Mutating a minibinder against Prunus NDR1/HIN1-like 2

The target is NDR1/HIN1-like 2 from Prunus.

Target sequence: MRPSLEARYKVTDASLSQFSMGSGNNLEYNLAANISVENPNKYSDYRYEKFIAVPSYGDEDLNEVSLSSFEVAKKNTSALTPLVFKGQKSVSLKGDAASKLKSGSVFEIVLKLKIKVMSRAGKVEIYNEYKEECKLKVPLLNSKEKASEKFESTDCKKYNLISAQVGSTSSGIKVI

Starting binder: DDDDEEEELLRRLERLLEENGLYVEIDDGNLWFDFGGQDDDDDEDDAYRRFMYLLEEFFDMLEEEEDEQ

Folding the sequences together gives this model.
Amino acid sequence: MRPSLEARYKVTDASLSQFSMGSGNNLEYNLAANISVENPNKYSDYRYEKFIAVPSYGDEDLNEVSLSSFEVAKKNTSALTPLVFKGQKSVSLKGDAASKLKSGSVFEIVLKLKIKVMSRAGKVEIYNEYKEECKLKVPLLNSKEKASEKFESTDCKKYNLISAQVGSTSSGIKVI
Amino acid sequence: DDDDEEEELLRRLERLLEENGLYVEIDDGNLWFDFGGQDDDDDEDDAYRRFMYLLEEFFDMLEEEEDEQ
């Protein structure tokens, strides 16, 4: 059973405008992802102090995107500014990941999120730090785009909890 | 005053968590919980979920006290 205060993360759309091997095992990519954040807490806004996203393909992490702080009001859902992961990386892909890169049009990408969020009970600040993982099937758009690809909205899943901290807003709070 | 109220809230939350078996570490006046385990994920999920349920109970208690005033 999921706790009622637990924030929920959903990738509502994602697409690749580039996803191919260049020379020298150099993966070239351009991924866009839309994420929504639901704050089910009726007592507190959620303030995000850290929101870092890293897409991964075939166990190879691509580039990291970090968002500035933002808030999601109590009992509300916010659509984040679309995230764009663009670049190239030297990779060592094996098995199905390598094969599908040559001929595929839909790719399995794991979007990893590293999150630190604050809620407030009176003057007490409560920080939770954890990771989420979103297992995506992302279409490549540069072929016959009307034909086949449709991204299905995907819930992310809490993957690893690092810590919680409860304390005051004053200085001296240090932490993870 | 405000500092006393905050400290009282922290002590109340600490007591609630400890009575329910959540170990608390104090650092510079803050309560600390390390839920992170490396590879043993079943117990970690249970502790985190218990923390979040207890935290909701704590929010509920505070709201009820405000309504009674």
């Amino acid at each position: 059973m999921r706790p009622s205060l637990e924030a929920r993360y959903k990738v509502t759309d994602a697409s690749l405008s580039q996803f191919s091997m260049g020379s020298g095992n150099n993966l070239e990519y351009n991924l866009a992802a839309n994420i929504s954040v639901e704050n089910p807490n009726k007592y507190s806004d959620y303030r995000y102090e850290k929101f870092i996203a890293v897409p991964s393909y075939g166990d190879e992490d691509l580039n990291e995107v970090s968002l500035s702080s933002f808030e999601v009001a109590k009992k509300n859902t916010s659509a984040l500014t679309p995230l764009v992961f663009k670049g190239q990386k030297s990779v060592s892909l094996k098995g199905d990941a390598a094969s599908k890169l040559k001929s595929g049009s839909v790719f399995e990408i794991v979007l990893k999120l590293k999150i630190k969020v604050m809620s407030r009970a009176g003057k007490v600040e409560i920080y939770n730090e954890y990771k989420e993982e979103c297992k995506l099937k992302v279409p490549l758009l540069n072929s016959k785009e009307k034909a086949s690809e449709k991204f299905e909205s995907t819930d992310c899943k809490k993957y690893n909890l690092i810590s919680a901290q409860v304390g005051s807003t004053s200085s001296g709070i240090k932490v993870i | 005053d405000d500092d006393d109220e905050e400290e009282e809230l922290l002590r109340r939350l600490e007591r609630l968590l400890e009575e329910n078996g959540l170990y608390v570490e104090i650092d510079d006046g803050n309560l600390w919980f390390d839920f992170g385990g490396q590879d043993d994920d079943d117990d970690e999920d249970d502790a985190y979920r218990r923390f979040m349920y207890l935290l909701e109970e704590f929010f509920d208690m505070l709201e009820e006290e405000e309504d009674e005033q």

Every structure and outcome here comes from comparing computed predictions, and none has been measured.

The first variant adds L13F and D28F to the starting binder, the initial baseline. Binder Leu13, in the first helix, rests on target Val166, while loop residue Asp28 has no steady partner. The model says the pair weakens the interface. No reliable bound structure emerges to explain why.

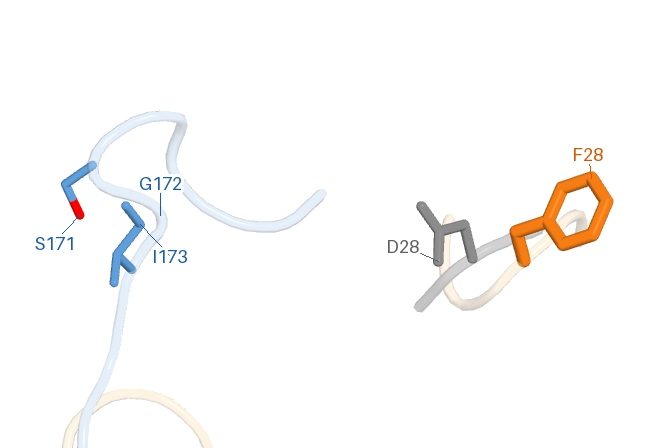
D28F near target Ser171 and Ile173, with the old side chain gray, the new one orange and the target blue. In every panel, a dashed line is a polar contact in that particular model; a bond that most other predictions lack is treated as absent in the text.

Y48F, E56G and F59R alter the second helix. Binder Tyr48 touches target Lys158 and Leu161, Glu56 hydrogen-bonds to target Ser4, and Phe59 covers a patch including target Leu5, Tyr43 and Arg120. Predicted affinity trails the baseline's. The placement is uncertain, but trading a ring for a positive charge beside target Arg120 may be costly.

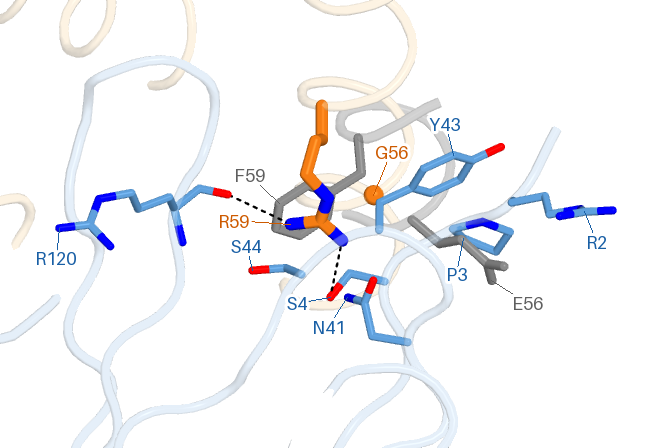
F59R and E56G near target Ser4, Tyr43 and Arg120.

L9Y and M52V replace residues lying against target Val124 and against target Pro3 and Leu5, respectively. This variant is expected to bind less readily. It finds no dependable position, so a poorer hydrophobic fit is only a guess.

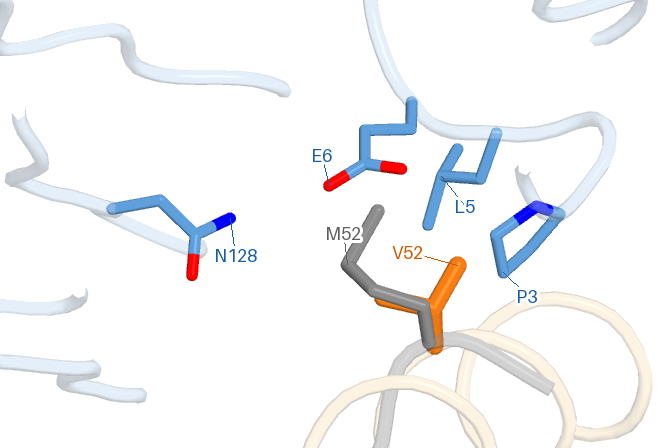
M52V near target Pro3 and Leu5.

L13I revisits the contact with target Val166, and F33W enlarges a strand residue whose backbone pairs with target Ala164. Predicted binding goes down. The new contacts are unresolved, though this area may be sensitive to side-chain shape.

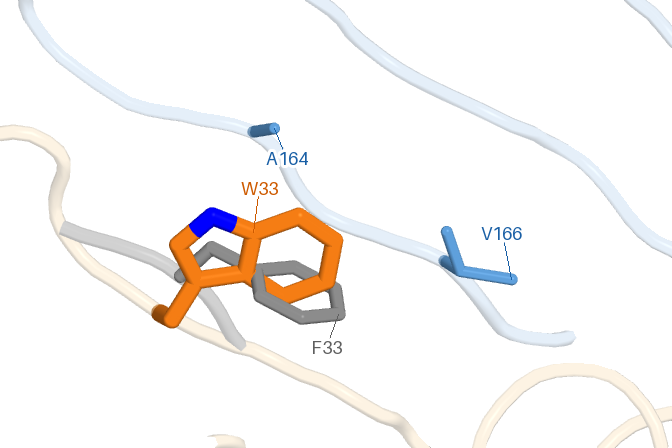
F33W near target Ala164 and Val166.

L9R, Y48E and E63L change residues touching target Val124, Leu161 and Tyr43, respectively. They yield a binder modelled to grip far less firmly. Its placement is unclear, but two packing residues become charged, and charges are costly to bury.

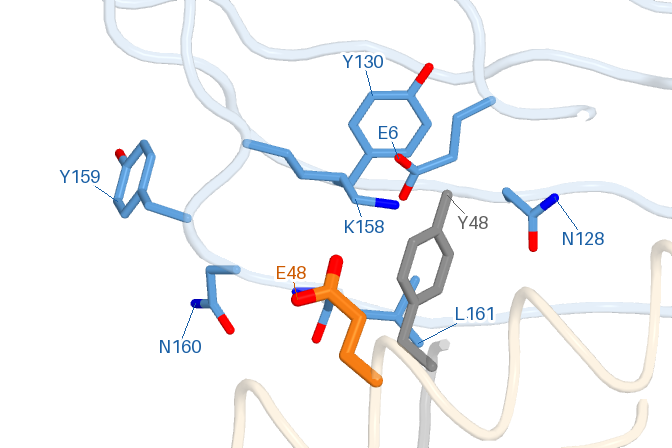
Y48E near target Lys158 and Leu161.

G37N changes a loop glycine grazing target Asn160, and Y53M replaces a tyrosine that touches target Pro3 and hydrogen-bonds to the target's Met1 backbone. Per the model, recognition stays about the same, and the baseline is retained. Neither new residue makes steady contact, suggesting that the tyrosine's interactions are dispensable.

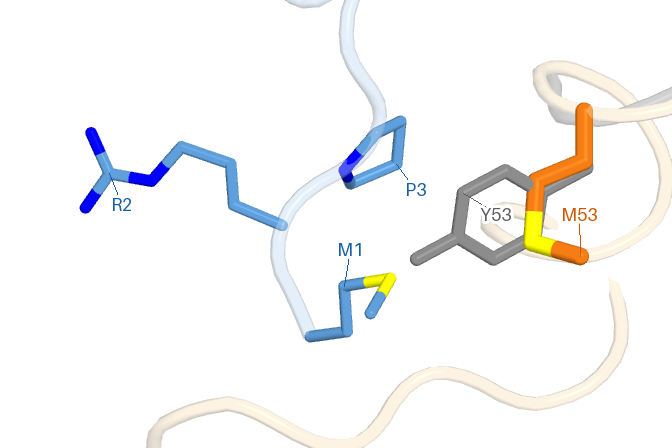
Y53M near target Met1 and Pro3.

G36E replaces a loop glycine brushing target Leu161 and Ile162, while E56D shortens the side chain reaching target Ser4 and Leu5. The model reports a weaker interface. Without a trustworthy structure, lost flexibility and lost reach both remain possible causes.

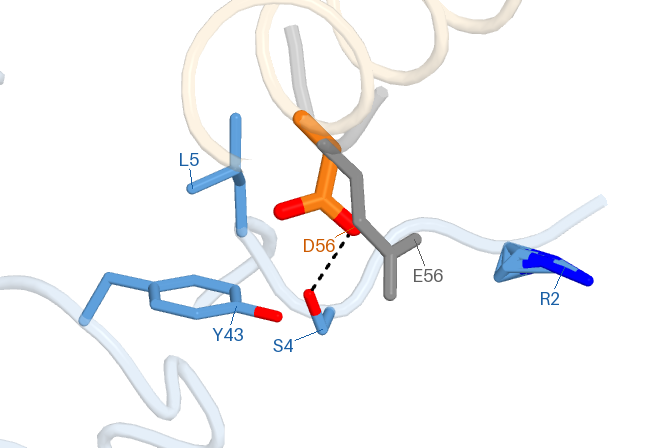
E56D near target Ser4 and Leu5.

E56R, F59Y and D60Y rework the helix face meeting target Ser4, Leu5 and Tyr43. Computed affinity roughly equals the baseline's, and the mutations are not kept. Binder Arg56 hydrogen-bonds to the target backbone at Arg2 and Pro3, Tyr59 does so at target Arg120, and Tyr60 touches target Arg2. Lost bonds to target Met1, Ser4 and Tyr43 may offset these gains.

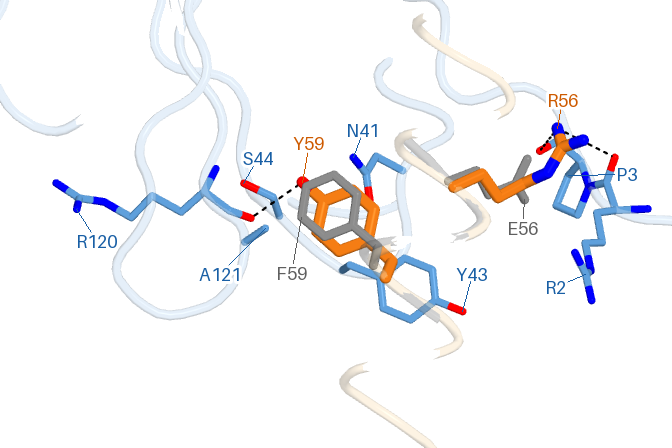
F59Y and E56R near target Arg2, Pro3 and Arg120.

E6A removes a glutamate that touches target Lys123 and hydrogen-bonds to target Ser168, while E44Q and D45F replace second-helix residues without steady partners. The variant is predicted to bind more readily and becomes the baseline. Binder Ala6 still touches target Lys123, Gln44 bonds to the target's Leu161 backbone, and Phe45 lies against target Lys158, Tyr159 and Leu161. The added surface plausibly outweighs the lost bonds, although no single mutation can be credited.

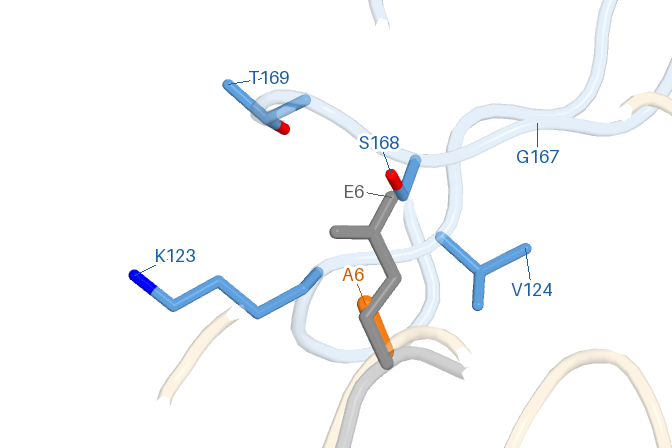
E6A near target Lys123 and Ser168.

Y48W enlarges the ring beside target Lys158 and Leu161, F51Y adds a hydroxyl near target Ile126 and Ala164, and E68A changes a residue without steady contact. Predicted binding goes up, and all three carry forward. Binder Trp48 additionally reaches target Asn128 and Tyr130, Tyr51 hydrogen-bonds to that asparagine, and Ala68 stays unengaged. Broader aromatic packing may help, as may new backbone bonds from the binder's loop.

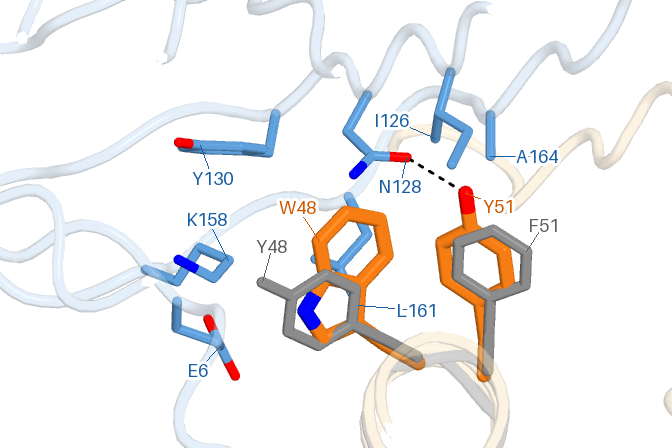
Y48W and F51Y near target Asn128, Tyr130 and Leu161.

L31T and F33Y alter the strand paired with target Val166 and Ala164, and L55V shortens a helix residue touching target Leu5 and Ile126. The resulting binder is expected to grip less firmly. Strand pairing survives, but binder Val55 scarcely reaches its partners, so thinner hydrophobic packing may be responsible.

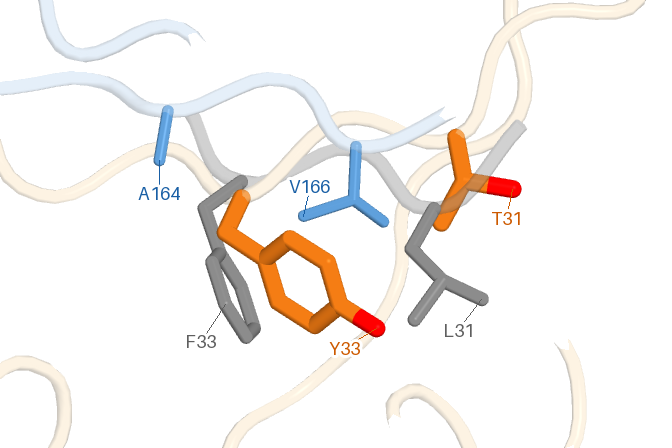
L31T and F33Y near target Ala164 and Val166.

L10I changes a first-helix residue on target Val124, Val166 and Gly167, and W32Y shrinks a strand residue over target Ser163 and Gln165. Per the model, recognition improves, making this the baseline. Binder Ile10 keeps target Val124 and Gly167, Tyr32 keeps target Gln165, and Tyr53 gains target Pro3. These contacts do not readily explain the gain.

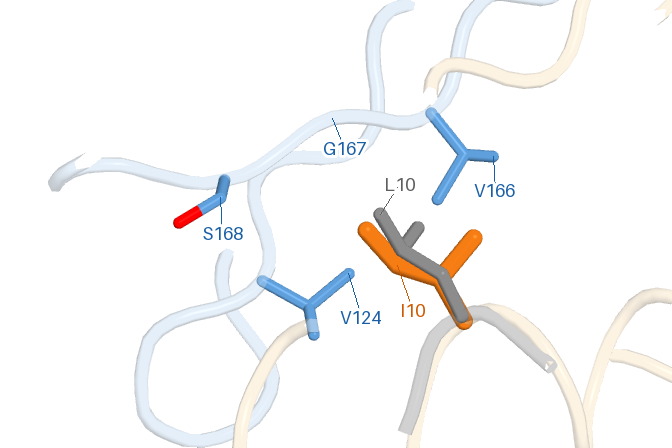
L10I near target Val124 and Gly167.

L31W, F33L and F58L resize residues at target Val166, Ala164 and Ala121, respectively. The model says they greatly weaken the interface. All three keep their partners, although binder Leu13 loses target Val166. Disturbed packing between the binder's strand and helices is possible, but the contacts hardly account for so large a loss.

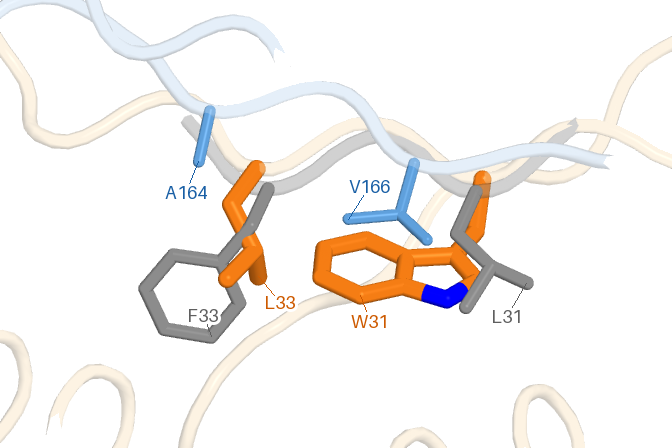
L31W and F33L near target Ala164 and Val166.

I10Y enlarges the residue on target Val124 and Gly167, while Y51M and D60E replace hydrogen-bond partners of target Asn128 and Tyr43. Predicted affinity falls far below the baseline's. Binder Tyr10 bonds to the target's Lys123 backbone, but both earlier bonds vanish, the binder shifts, and its strand unpairs from target Ala164. Added bulk and lost polar anchors may together unseat it.

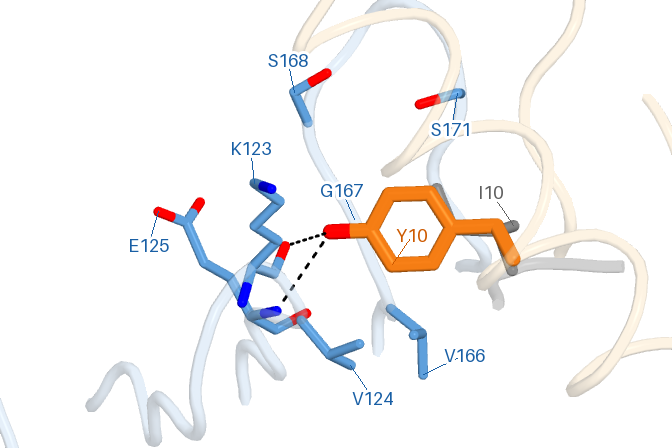
I10Y near target Lys123, Val124 and Val166.

N30P changes a strand residue skimming target Val166 and Gly167, and D39K reverses a loop charge that touches target Tyr159 and hydrogen-bonds to target Asn160. The variant is expected to bind much less readily. Binder Pro30 remains marginal, Lys39 has no steady partner, and Gly37 loses its bonds to the target. The loop's release may contribute, and proline generally suits strands poorly.

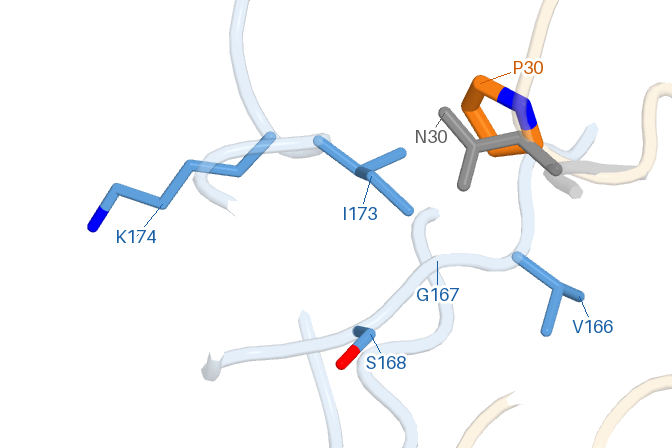
N30P near target Val166 and Gly167.

D3S replaces the aspartate hydrogen-bonded to target Ser170, and A6M extends a residue grazing target Lys123, Val124 and Ser168. Computed binding drops. Binder Met6 settles on target Ser168, but Ser3 makes no lasting contact and the distant loop loses some of its own, losses that may outweigh the new packing.

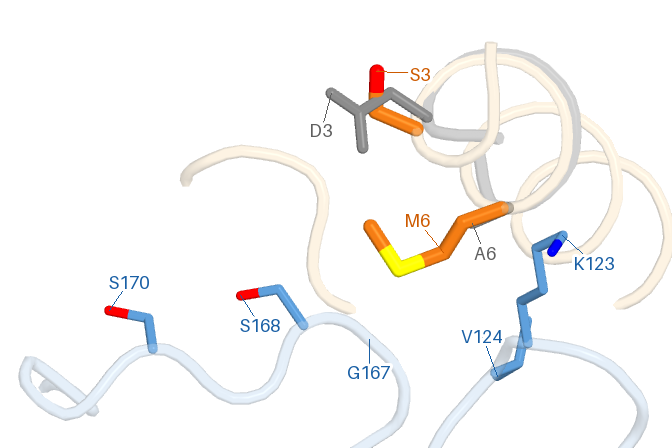
A6M and D3S near target Ser168 and Ser170.

N30I replaces the asparagine skimming target Val166 and Gly167, and F59Y adds a hydroxyl to the ring on target Leu5, Tyr43 and Arg120. They yield a binder predicted to grip more firmly, and both are kept. Binder Ile30 reaches target Ser171 and Ile173, while Tyr59 retains most of the ring's packing and hydrogen-bonds to target Ser119 and the target's Arg120 backbone. Either could help; F59Y's earlier companions may have masked a benefit, but it is never tested alone.

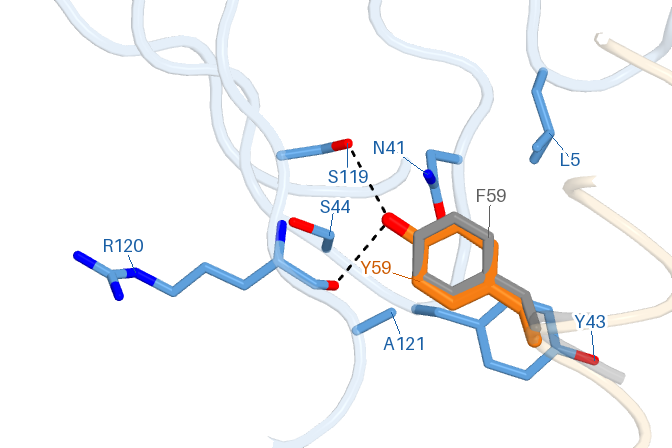
F59Y near target Tyr43, Ser119 and Arg120.

L9R changes the residue against target Gly122 through Val124, I30L the one on target Ser171 and Ile173, and M52L the one on target Pro3 and Leu5. Per the model, recognition suffers. Binder Arg9 only brushes the target, Leu30 keeps just target Ile173, and Leu52 trades target Leu5 for Glu6. Looser packing and repulsion from target Lys123 are plausible causes.

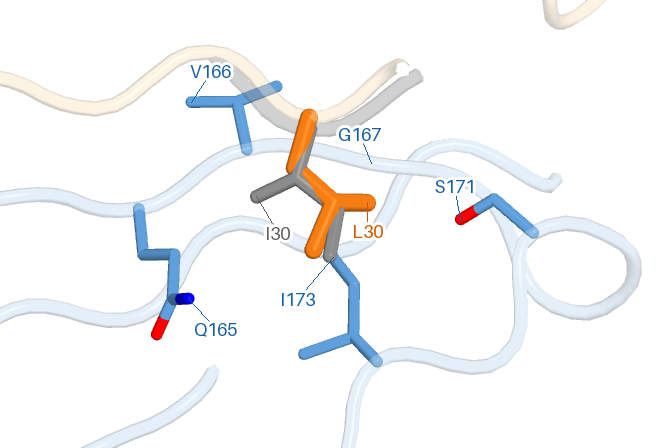
I30L near target Ser171 and Ile173.

The best design carries E6A, L10I, N30I, W32Y, E44Q, D45F, Y48W, F51Y, F59Y and E68A. It is predicted to bind far better than the starting binder, through a confidently modelled interface.

Final binder: DDDDEAEELIRRLERLLEENGLYVEIDDGILYFDFGGQDDDDDQFDAWRRYMYLLEEFYDMLEEEEDAQ

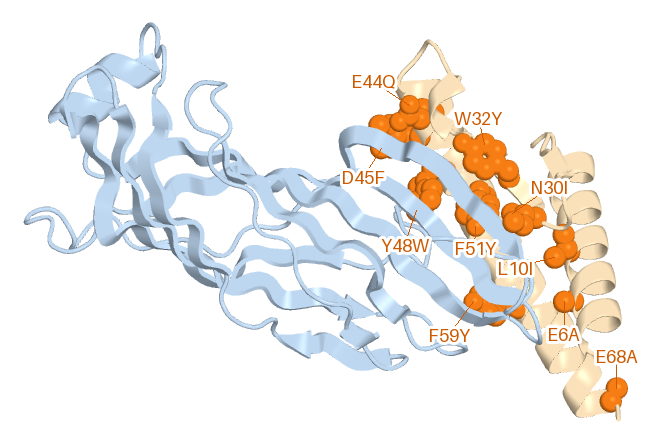
The final complex, with the target pale blue, the binder pale orange and the mutated side chains as orange spheres.

For this target, the predictions favor a binder whose backbone at Leu31, Phe33 and Phe35 pairs with target Val166, Ala164 and Ile162. Aliphatic side chains suit binder positions 9, 10 and 13, around target Val124 and Val166, and position 30, beside target Ile173. Aromatic rings suit binder positions 45 and 48, over target Lys158 and Leu161. Tyrosines at binder positions 51 and 59 combine packing with hydrogen bonds, while binder Met52 and Leu55 cover target Leu5.

The predictions also favor keeping the binder's Asp3, Asp39 and a small residue at position 6. They disfavor charges at binder positions 9, 48 and 59, proline at 30, a bulky ring at 10, and reshaping Leu13, Leu31 or Phe33. Each of these preferences is inferred from mutations made in combination.